Antibody Fv designs against Syntrophothermus ribonuclease P protein component

The target was the ribonuclease P protein component from Syntrophothermus, possibly a single domain of it: MLKSDQRLRKRKDFEKVYSKGKKVFGRYLILYVGENAAGKNRYGIVASKKVGKAVIRNKSRRRVREVARTLDSKLRQGYDVIVIVKPLCREADFASVKSDYERLLKRSKLLK

The starting Fv, numbered sequentially along each chain, was: VH: EVKLVESGGGLVKPGGSLKLSCAASGFTFSEYAMSWVRQTPEKRLEWVATIFADGDNIYSLDSVKGRFTFFRDNARNTLYLQMSSLRSEDTAMYFCSRLAYGSKDGYWGQGTLVTVSS VL: DVLMTQTPLSLPVGLGDQASISCRSSQSLQLLPGLNFLEWYLQKPGQSPKLLIYKGSSRGSGVPDRFSGSGSGTDFTLKISRVEAEDLGVYYCFQSWGEHFTFGGGTKLEIK

Co-folded model of the target and the binder:
């Protein structure tokens, strides 16, 4: 589970990542990545209504949050990362989502 | 004051080449994604490409891939578009833009006209 | 690609009238409640487009309060409460959600 201080919460912080950060697009996920001043990575996991009803969206977010937790120690620190769950993600297993996330992290140059 | 000034447009025959430039000032250019947007004679706006701050993250229309090369020089605060194999459908006013991307600040240059005459 | 459908294509109005322009997207543009990747632009004759509305409903800098944006997800509306001569031109909606950004086809606001 991601720690409380690893969660991106403020609307202004989300907006900064969109206006200044980079975007990388995957099969199950979209990543927006921007630098922060906190010295550690913070994660925002977003699922739109197209993913499904609230139960499905919450399940999808939890799975992506767990994937993010398992890889945090392998990443460069000091970044805000918004992970957007695409509708196809609801049909994917954990390993497929993790693989997609790793590929996007490499393309955004976050892997150590 | 943010300023974006495009140059390099002109009249060119099909198959020809042009290089567009956009000089930026009034903001820290190296921190922002920059875009090319074109407006056809029919007044339709069409996003052409976005080049993110590091210069390596580039997205563009499929119809221009292989013909248009996008790059930026952060040391000179300049955005570039190298066009080749030009077609009549590339005829448009080409704008340099720092698009808003969900923020209150969006800026566009005056545009430079590219005419591809068949 | 995200298809953006604007209606009407031409909107004749009298000065002082209310005007309403619709934009529909083929995919949801909503990231968070109140945060949609939808912008409205006005291009006056002979000028570059200028931002009117960002995030679906927020007015850009210097934009008069007679302009308002509403809607979310896939359906968005721009309203002008009292049309003035300086409001004439072509209005465009724009999405920055997808990998390729797209504009609506435009709505020409003109005097009857």
């Amino acid at each position: 589970m991601l720690k409380s201080d690893q969660r991106l919460r403020k609307r202004k912080d989300f907006e900064k990542v969109y206006s200044k950060g980079k975007k990388v697009f995957g099969r199950y996920l979209i990543l927006y990545v921007g630098e922060n001043a906190a010295g550690k990575n913070r994660y925002g996991i977003v699922a739109s209504k197209k993913v499904g009803k609230a139960v499905i969206r919450n399940k999808s977010r939890r799975r992506v949050r767990e994937v993010a937790r398992t890889l945090d120690s392998k990443l460069r620190q000091g970044y805000d990362v918004i992970v957007i769950v695409k509708p196809l993600c609801r049909e994917a297993d954990f390993a497929s989502v993790k693989s997609d996330y790793e590929r996007l992290l490499k393309r955004s140059k976050l892997l150590k | 004051e943010v300023k974006l000034v495009e140059s390099g447009g002109g009249l060119v025959k099909p198959g020809g080449s042009l290089k567009l430039s956009c000089a930026a000032s009034g903001f820290t250019f190296s921190e922002y994604a920059m875009s090319w947007v074109r407006q056809t004679p029919e007044k339709r706006l069409e996003w052409v490409a976005t080049i993110f701050a590091d210069g390596d993250n580039i997205y563009s229309l499929d119809s221009v891939k292989g013909r248009f090369t996008f790059f930026r020089d952060n040391a000179r605060n300049t955005l570039y578009l190298q066009m080749s194999s030009l077609r009549s459908e590339d005829t448009a006013m080409y704008f340099c833009s720092r698009l808003a991307y969900g923020s209150k600040d969006g800026y566009w240059g005056q545009g430079t006209l590219v005419t591809v005459s068949s | 690609d995200v298809l953006m459908t604007q209606t009407p294509l031409s909107l004749p109005v009298g000065l002082g009238d209310q005007a309403s322009i619709s934009c529909r997207s083929s995919q949801s543009l909503q990231l968070l409640p109140g945060l949609n990747f939808l912008e409205w632009y006005l291009q006056k004759p002979g000028q570059s487009p200028k931002l009117l509305i960002y995030k679906g409903s927020s007015r850009g800098s210097g934009v008069p309060d007679r302009f308002s944006g509403s809607g979310s997800g896939t359906d968005f509306t721009l309203k002008i409460s009292r049309v003035e001569a300086e409001d004439l031109g072509v209005y465009y909606c724009f999405q920055s959600w997808g990998e390729h950004f797209t504009f609506g086809g435009g709505t020409k606001l003109e005097i009857k």

Nothing here was measured; the structures were computed, and every statement about binding was inferred from them.

The first design carried light H100P, replacing a CDR-L3 histidine that had no consistent contact with the target. With proline in place, the binder was predicted to fall far short of the template, meaning the best design so far, here the starting Fv. The variant could not be placed reliably on the target. Proline restricts the backbone and lacks an amide hydrogen, so it may have distorted the loop.

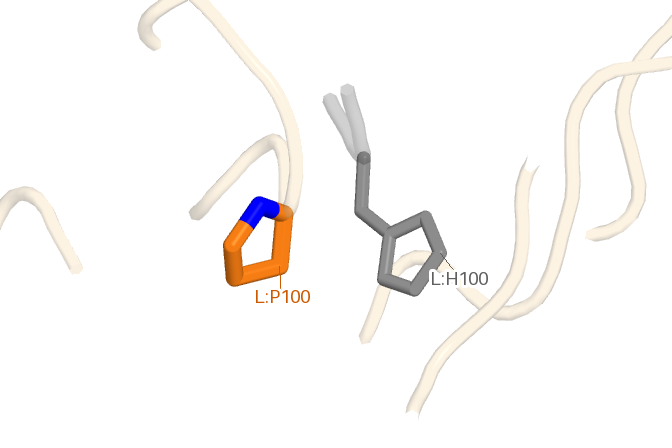
Light H100P, with no target residue near enough to draw; close-ups show the old side chain in gray, the new in orange and target residues in blue. Throughout, dashed lines are the polar contacts of just the one model drawn; only those that persist from model to model count as bonds in the text.

Light S28Y changed a CDR-L1 serine that only grazed target Lys50. The variant was expected to bind more strongly and became the template. Tyr28 lay against target Ser48, Lys49 and Lys50, and light Leu35 gained contact with target Tyr18. The ring probably reached lysine hydrocarbon surface that serine was too short to cover.

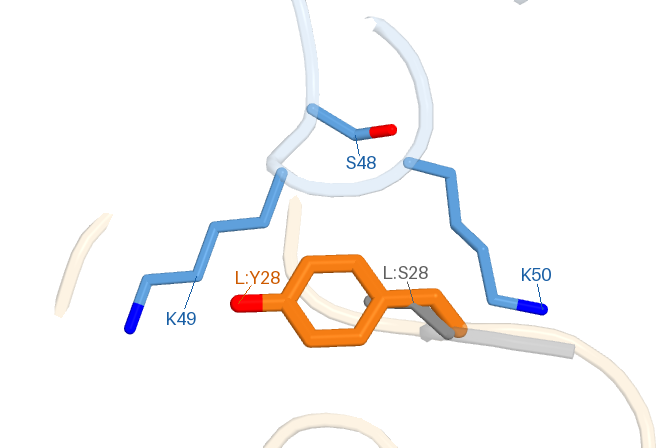
Light S28Y with target Ser48, Lys49 and Lys50.

Light G34L+E99D altered a CDR-L1 glycine whose backbone hydrogen-bonded to target Arg11 and a CDR-L3 glutamate resting on target Phe25. The pair was a large predicted loss for binding, and no dependable binding arrangement emerged. Leucine may not have suited the backbone shape glycine allowed, or aspartate may have been too short, but the effects could not be separated.

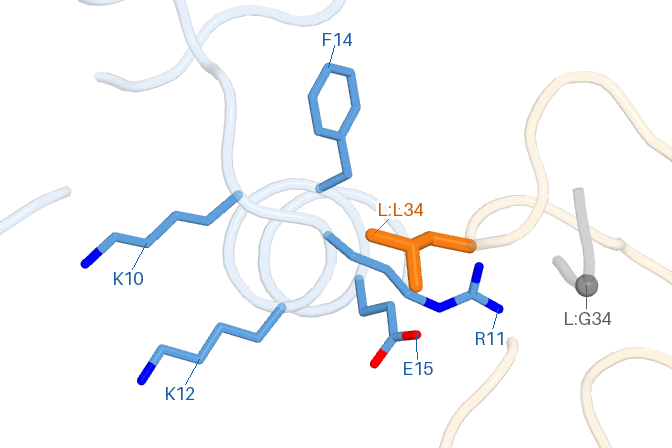
Light G34L, overlaid on the earlier design's pose, with target Lys10, Arg11, Lys12, Phe14 and Glu15.

Light L31I+N36T changed two CDR-L1 residues: Leu31 sat against target Val46 and Ile84, while Asn36 brushed target Tyr18. Predicted affinity decreased sharply relative to the template. Ile31 made only glancing contacts, Thr36 made no lasting ones, and hydrogen bonds from light Pro33 to target Arg11 and light Ser96 to target Tyr18 disappeared. Both new side chains branch next to the backbone, and either could have shifted the loop.

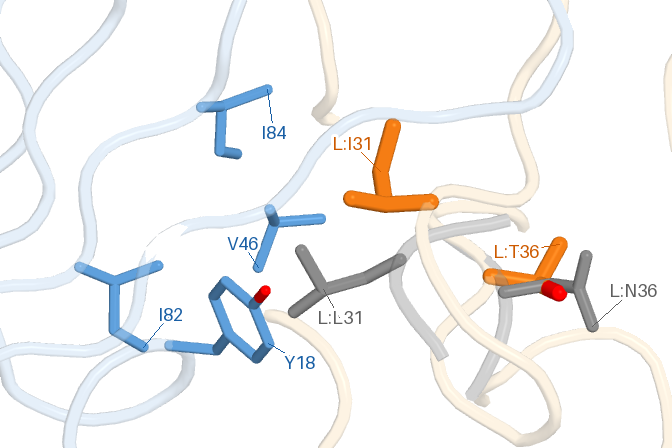
Light L31I+N36T with target Tyr18, Val46, Ile82 and Ile84.

Light L35I replaced a CDR-L1 leucine touching Glu15 and Tyr18 on a target helix. With isoleucine in place, the modelled binder appeared to outbind the template, and the change was kept. Ile35 retained only the Tyr18 contact, which light Leu31 now shared. Heavy Phe52 gained target Gly21, but light Gly34 and Ser96 lost hydrogen bonds to the target. These mixed shifts did not clearly explain the gain.

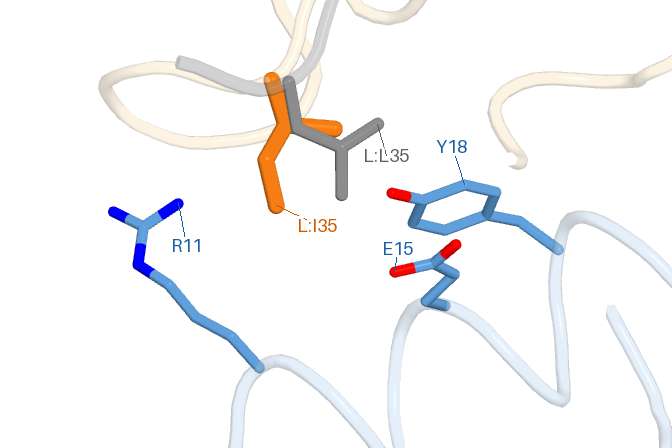
Light L35I with target Arg11, Glu15 and Tyr18.

Light P33F replaced the CDR-L1 proline whose backbone hydrogen-bonded to target Arg11. The variant was expected to bind much more weakly than the template. Phe33 kept that bond and leaned on target Arg11 and Phe14, but light Leu31 lost target Ile84, and light Tyr28 traded target Lys50 for Lys49. Proline's hold on the loop's shape may have mattered more than the added surface.

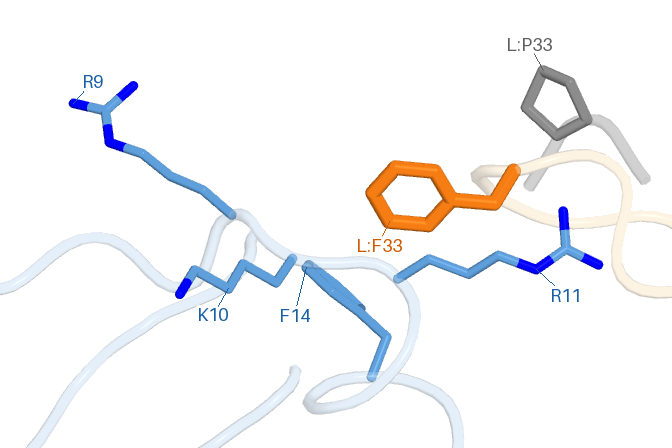
Light P33F with target Arg9, Lys10, Arg11 and Phe14.

Heavy F52Y + light I35L added a hydroxyl to a CDR-H2 ring spanning target Gly21, Lys22 and Lys23, and reverted the isoleucine touching target Tyr18. The combination was a large computed loss for binding. Leu35 still met Tyr18, but Tyr52 touched only Lys23. The reversion undid an earlier gain and probably contributed, so tyrosine's share remained uncertain.

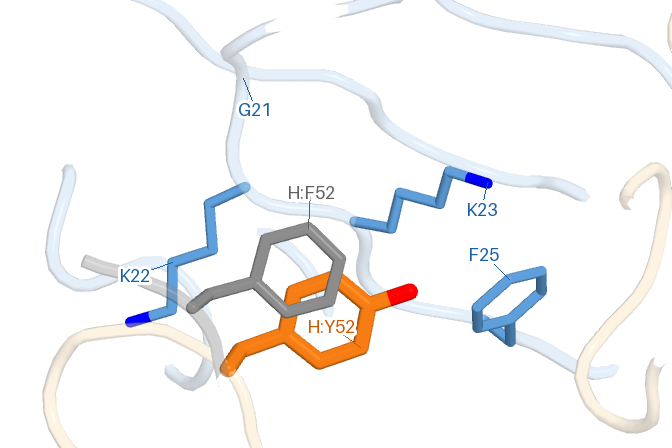
Heavy F52Y with target Gly21, Lys22, Lys23 and Phe25.

Heavy D56R + light Q30V changed a CDR-H2 aspartate salt-bridged to target Lys109 and a CDR-L1 glutamine just reaching target Ser48. Modelled affinity dropped far below the template's, and the complex was too uncertain to assign contacts. Putting a positive charge beside a lysine was a plausible cause, although valine was not tested separately.

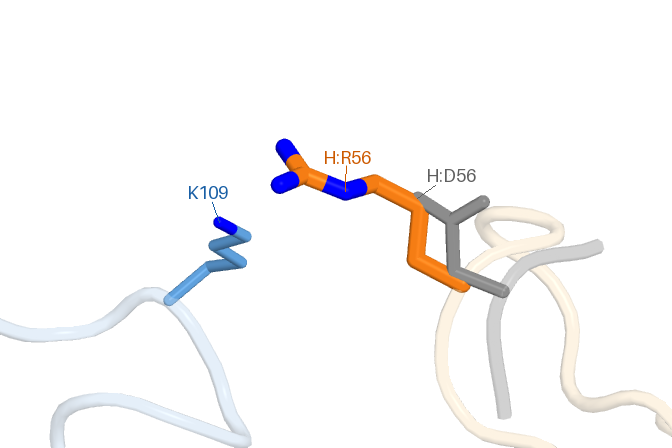
Heavy D56R with target Lys109.

Light E99G removed the CDR-L3 side chain lying against target Phe25. With glycine in place, the binder was predicted to underperform the template by a wide margin. Gly99 hardly reached Phe25. A few contacts formed elsewhere, but heavy Glu31 lost its salt bridge to target Lys20, and heavy Phe52 left target Gly21 and Lys22. Glutamate's methylene groups may have supplied packing that helped seat the whole Fv.

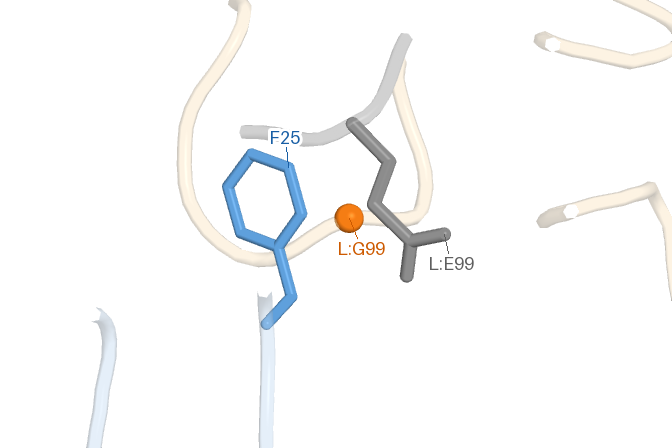
Light E99G with target Phe25.

Heavy D54L replaced a CDR-H2 aspartate that formed a salt bridge with target Lys22. The variant was expected to show far weaker binding, and its position on the target was unresolved. Leucine is similar in shape but uncharged, so it likely left this lysine-rich patch short of an acidic partner.

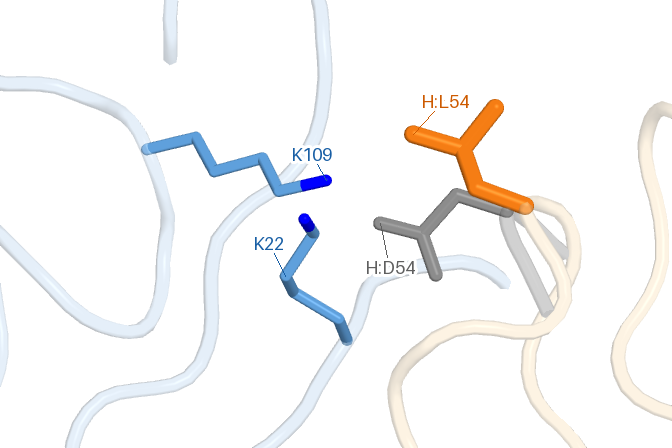
Heavy D54L, overlaid on the earlier design's pose, with target Lys22 and Lys109.

Light L31F+G98W enlarged the leucine touching target Tyr18, Val46 and Ile84, and a CDR-L3 glycine skimming target Phe25. Together they were a large predicted loss for binding. Phe31 added target Phe14 and Ile82, and Trp98 reached target Pro87, but heavy Phe52, Tyr59 and Tyr101 each lost a target contact. The extra bulk, from either change or both, may have pushed the heavy chain out of position.

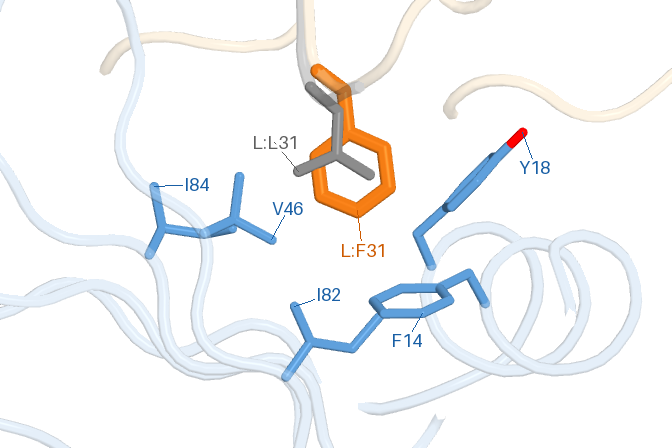
Light L31F with target Phe14, Tyr18, Val46, Ile82 and Ile84.

Light L31E+P33F changed the same leucine, set against target Tyr18, Val46 and Ile84, along with the proline bonded to target Arg11. Computed affinity fell steeply. Glu31 held no stable contact, while Phe33 kept the backbone bond and touched target Arg11 and Phe14. A carboxylate probably suited the hydrophobic patch poorly, but P33F alone had already produced a large drop.

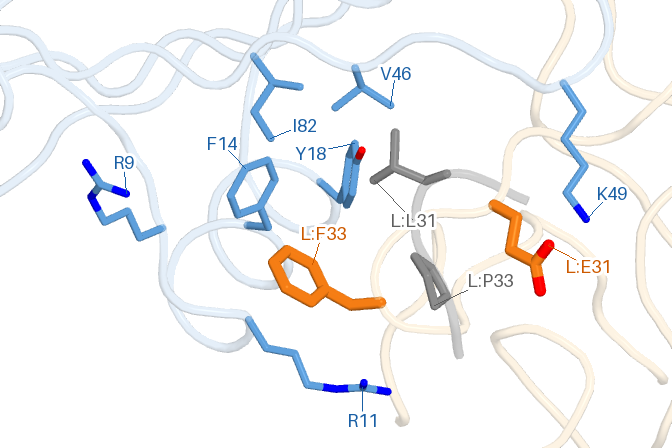
Light L31E+P33F with target Arg9, Arg11, Phe14, Tyr18, Val46, Lys49 and Ile82.

Light W97F+F101D changed two CDR-L3 aromatics: Trp97 rested on target Ile84, and Phe101 made marginal contact with target Lys23. With both in place, the modelled binder appeared to outbind the template, and the pair was carried forward. Phe97 contacted target Ile30 as well as Ile84, and Asp101 formed a salt bridge with Lys23. Light Phe37 also reached Ile84 as light Leu31 left it. A better-fitting ring and a new charge pair could each have helped.

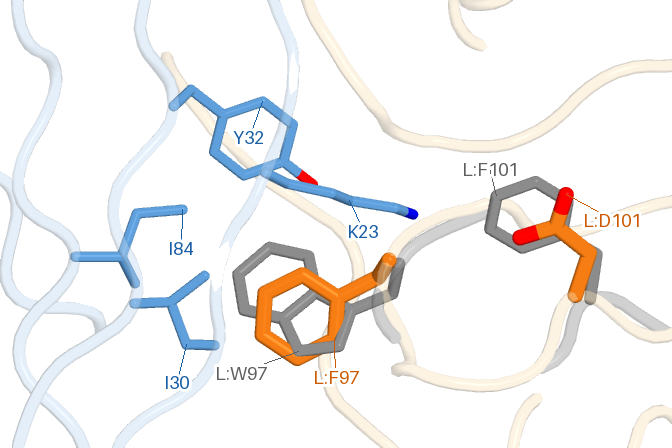
Light W97F+F101D with target Lys23, Ile30, Tyr32 and Ile84.

Light P33F was tried on this new template, where Pro33 still hydrogen-bonded through its backbone to target Arg11. The variant was expected to bind more weakly, though by less than before. Phe33 kept the bond and touched target Lys10, Arg11 and Phe14. Light Leu31 and Leu32 gained contacts, but light Tyr28, Ile35 and Phe37 each lost one, again suggesting that CDR-L1 sat differently without proline.

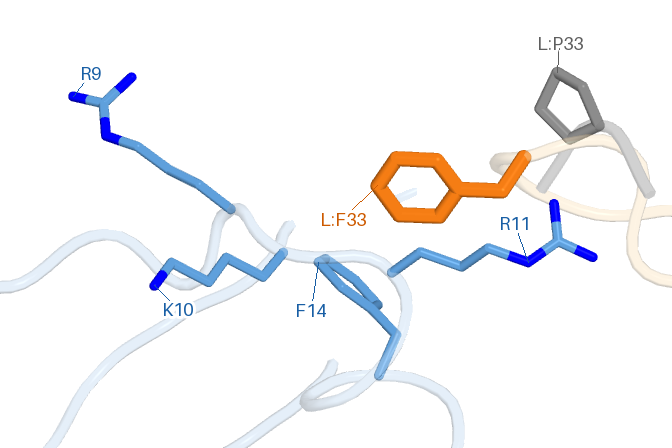
Light P33F with target Arg9, Lys10, Arg11 and Phe14.

Heavy F52V+N57H changed two CDR-H2 residues: Phe52 covered target Gly21, Lys22 and Lys23, and Asn57 touched Lys22. The pair was a predicted gain for binding and was adopted. Both new residues lay against Lys22, and His57 hydrogen-bonded to the backbone of Lys23. Heavy Asp56 took over the Lys22 salt bridge from heavy Asp54, heavy Tyr59 bonded to the target Gly21 backbone, and heavy Tyr101 met target Ser19. Heavy Glu31 and Tyr32 lost target Lys20. The two changes may together have let CDR-H2 settle better along the target strand.

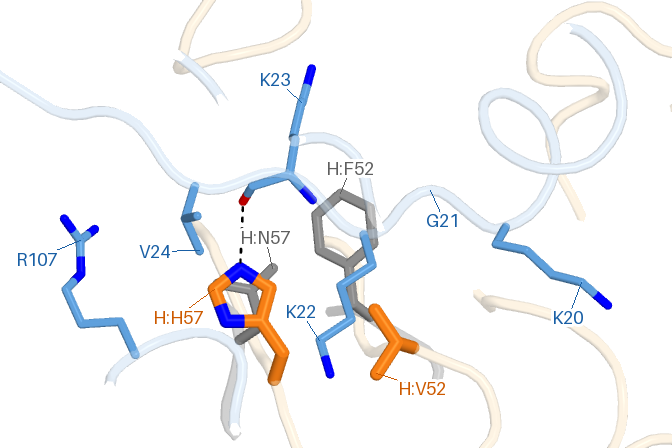
Heavy F52V+N57H with target Lys20, Gly21, Lys22, Lys23, Val24 and Arg107.

This design was the best overall, with a confidently modelled interface and far stronger predicted binding than the start. It carried heavy F52V+N57H and light S28Y+L35I+W97F+F101D.

Its sequence was: VH: EVKLVESGGGLVKPGGSLKLSCAASGFTFSEYAMSWVRQTPEKRLEWVATIVADGDHIYSLDSVKGRFTFFRDNARNTLYLQMSSLRSEDTAMYFCSRLAYGSKDGYWGQGTLVTVSS VL: DVLMTQTPLSLPVGLGDQASISCRSSQYLQLLPGINFLEWYLQKPGQSPKLLIYKGSSRGSGVPDRFSGSGSGTDFTLKISRVEAEDLGVYYCFQSFGEHDTFGGGTKLEIK

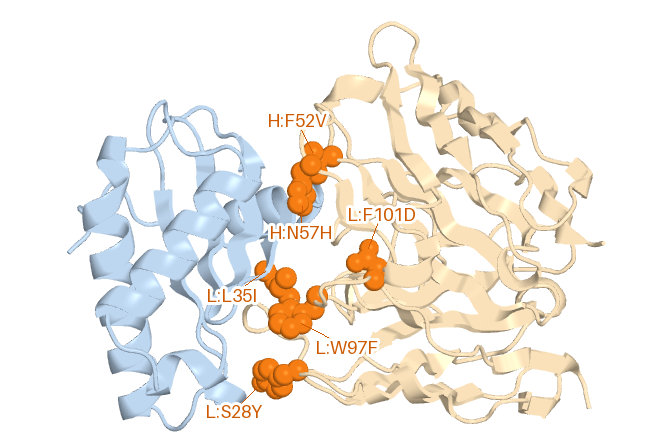
The final complex, with the target in pale blue, the binder in pale orange and side chains that differ from the start as orange spheres.

The predictions favored acidic partners for the target's lysines: heavy Asp56 near Lys22 and Lys109, and light Asp101 at Lys23. Heavy Asp54 was also worth keeping, although its salt bridge was absent from the final model. Hydrogen bonds to the target backbone at Ser19, Gly21 and Lys23 came from heavy Tyr101, Tyr59 and His57, joined at Lys23 by light Ser96 and Gly98. Light Lys55 paired with target Glu15.

On the target's hydrophobic surface, formed by Phe14, Tyr18, Ile30, Tyr32, Ile82 and Ile84, the predictions favored the nonpolar side chains of light Leu31, Leu32, Phe37 and Phe97. Around it, they preferred light Tyr28 beside target Ser48 and Lys50, light Pro33 and Ile35 at the target's Arg11 helix, and the long side chain of light Glu99 against target Phe25.

The predictions argued against proline at light 100, phenylalanine at light 33, glycine at light 99 and leucine at heavy 54. Designs that replaced light Leu31 or Gly34, enlarged light Gly98 or reversed the charge at heavy 56 also fared poorly, though each included a second change. Larger side chains that added local contacts were often disfavored when neighboring residues lost theirs.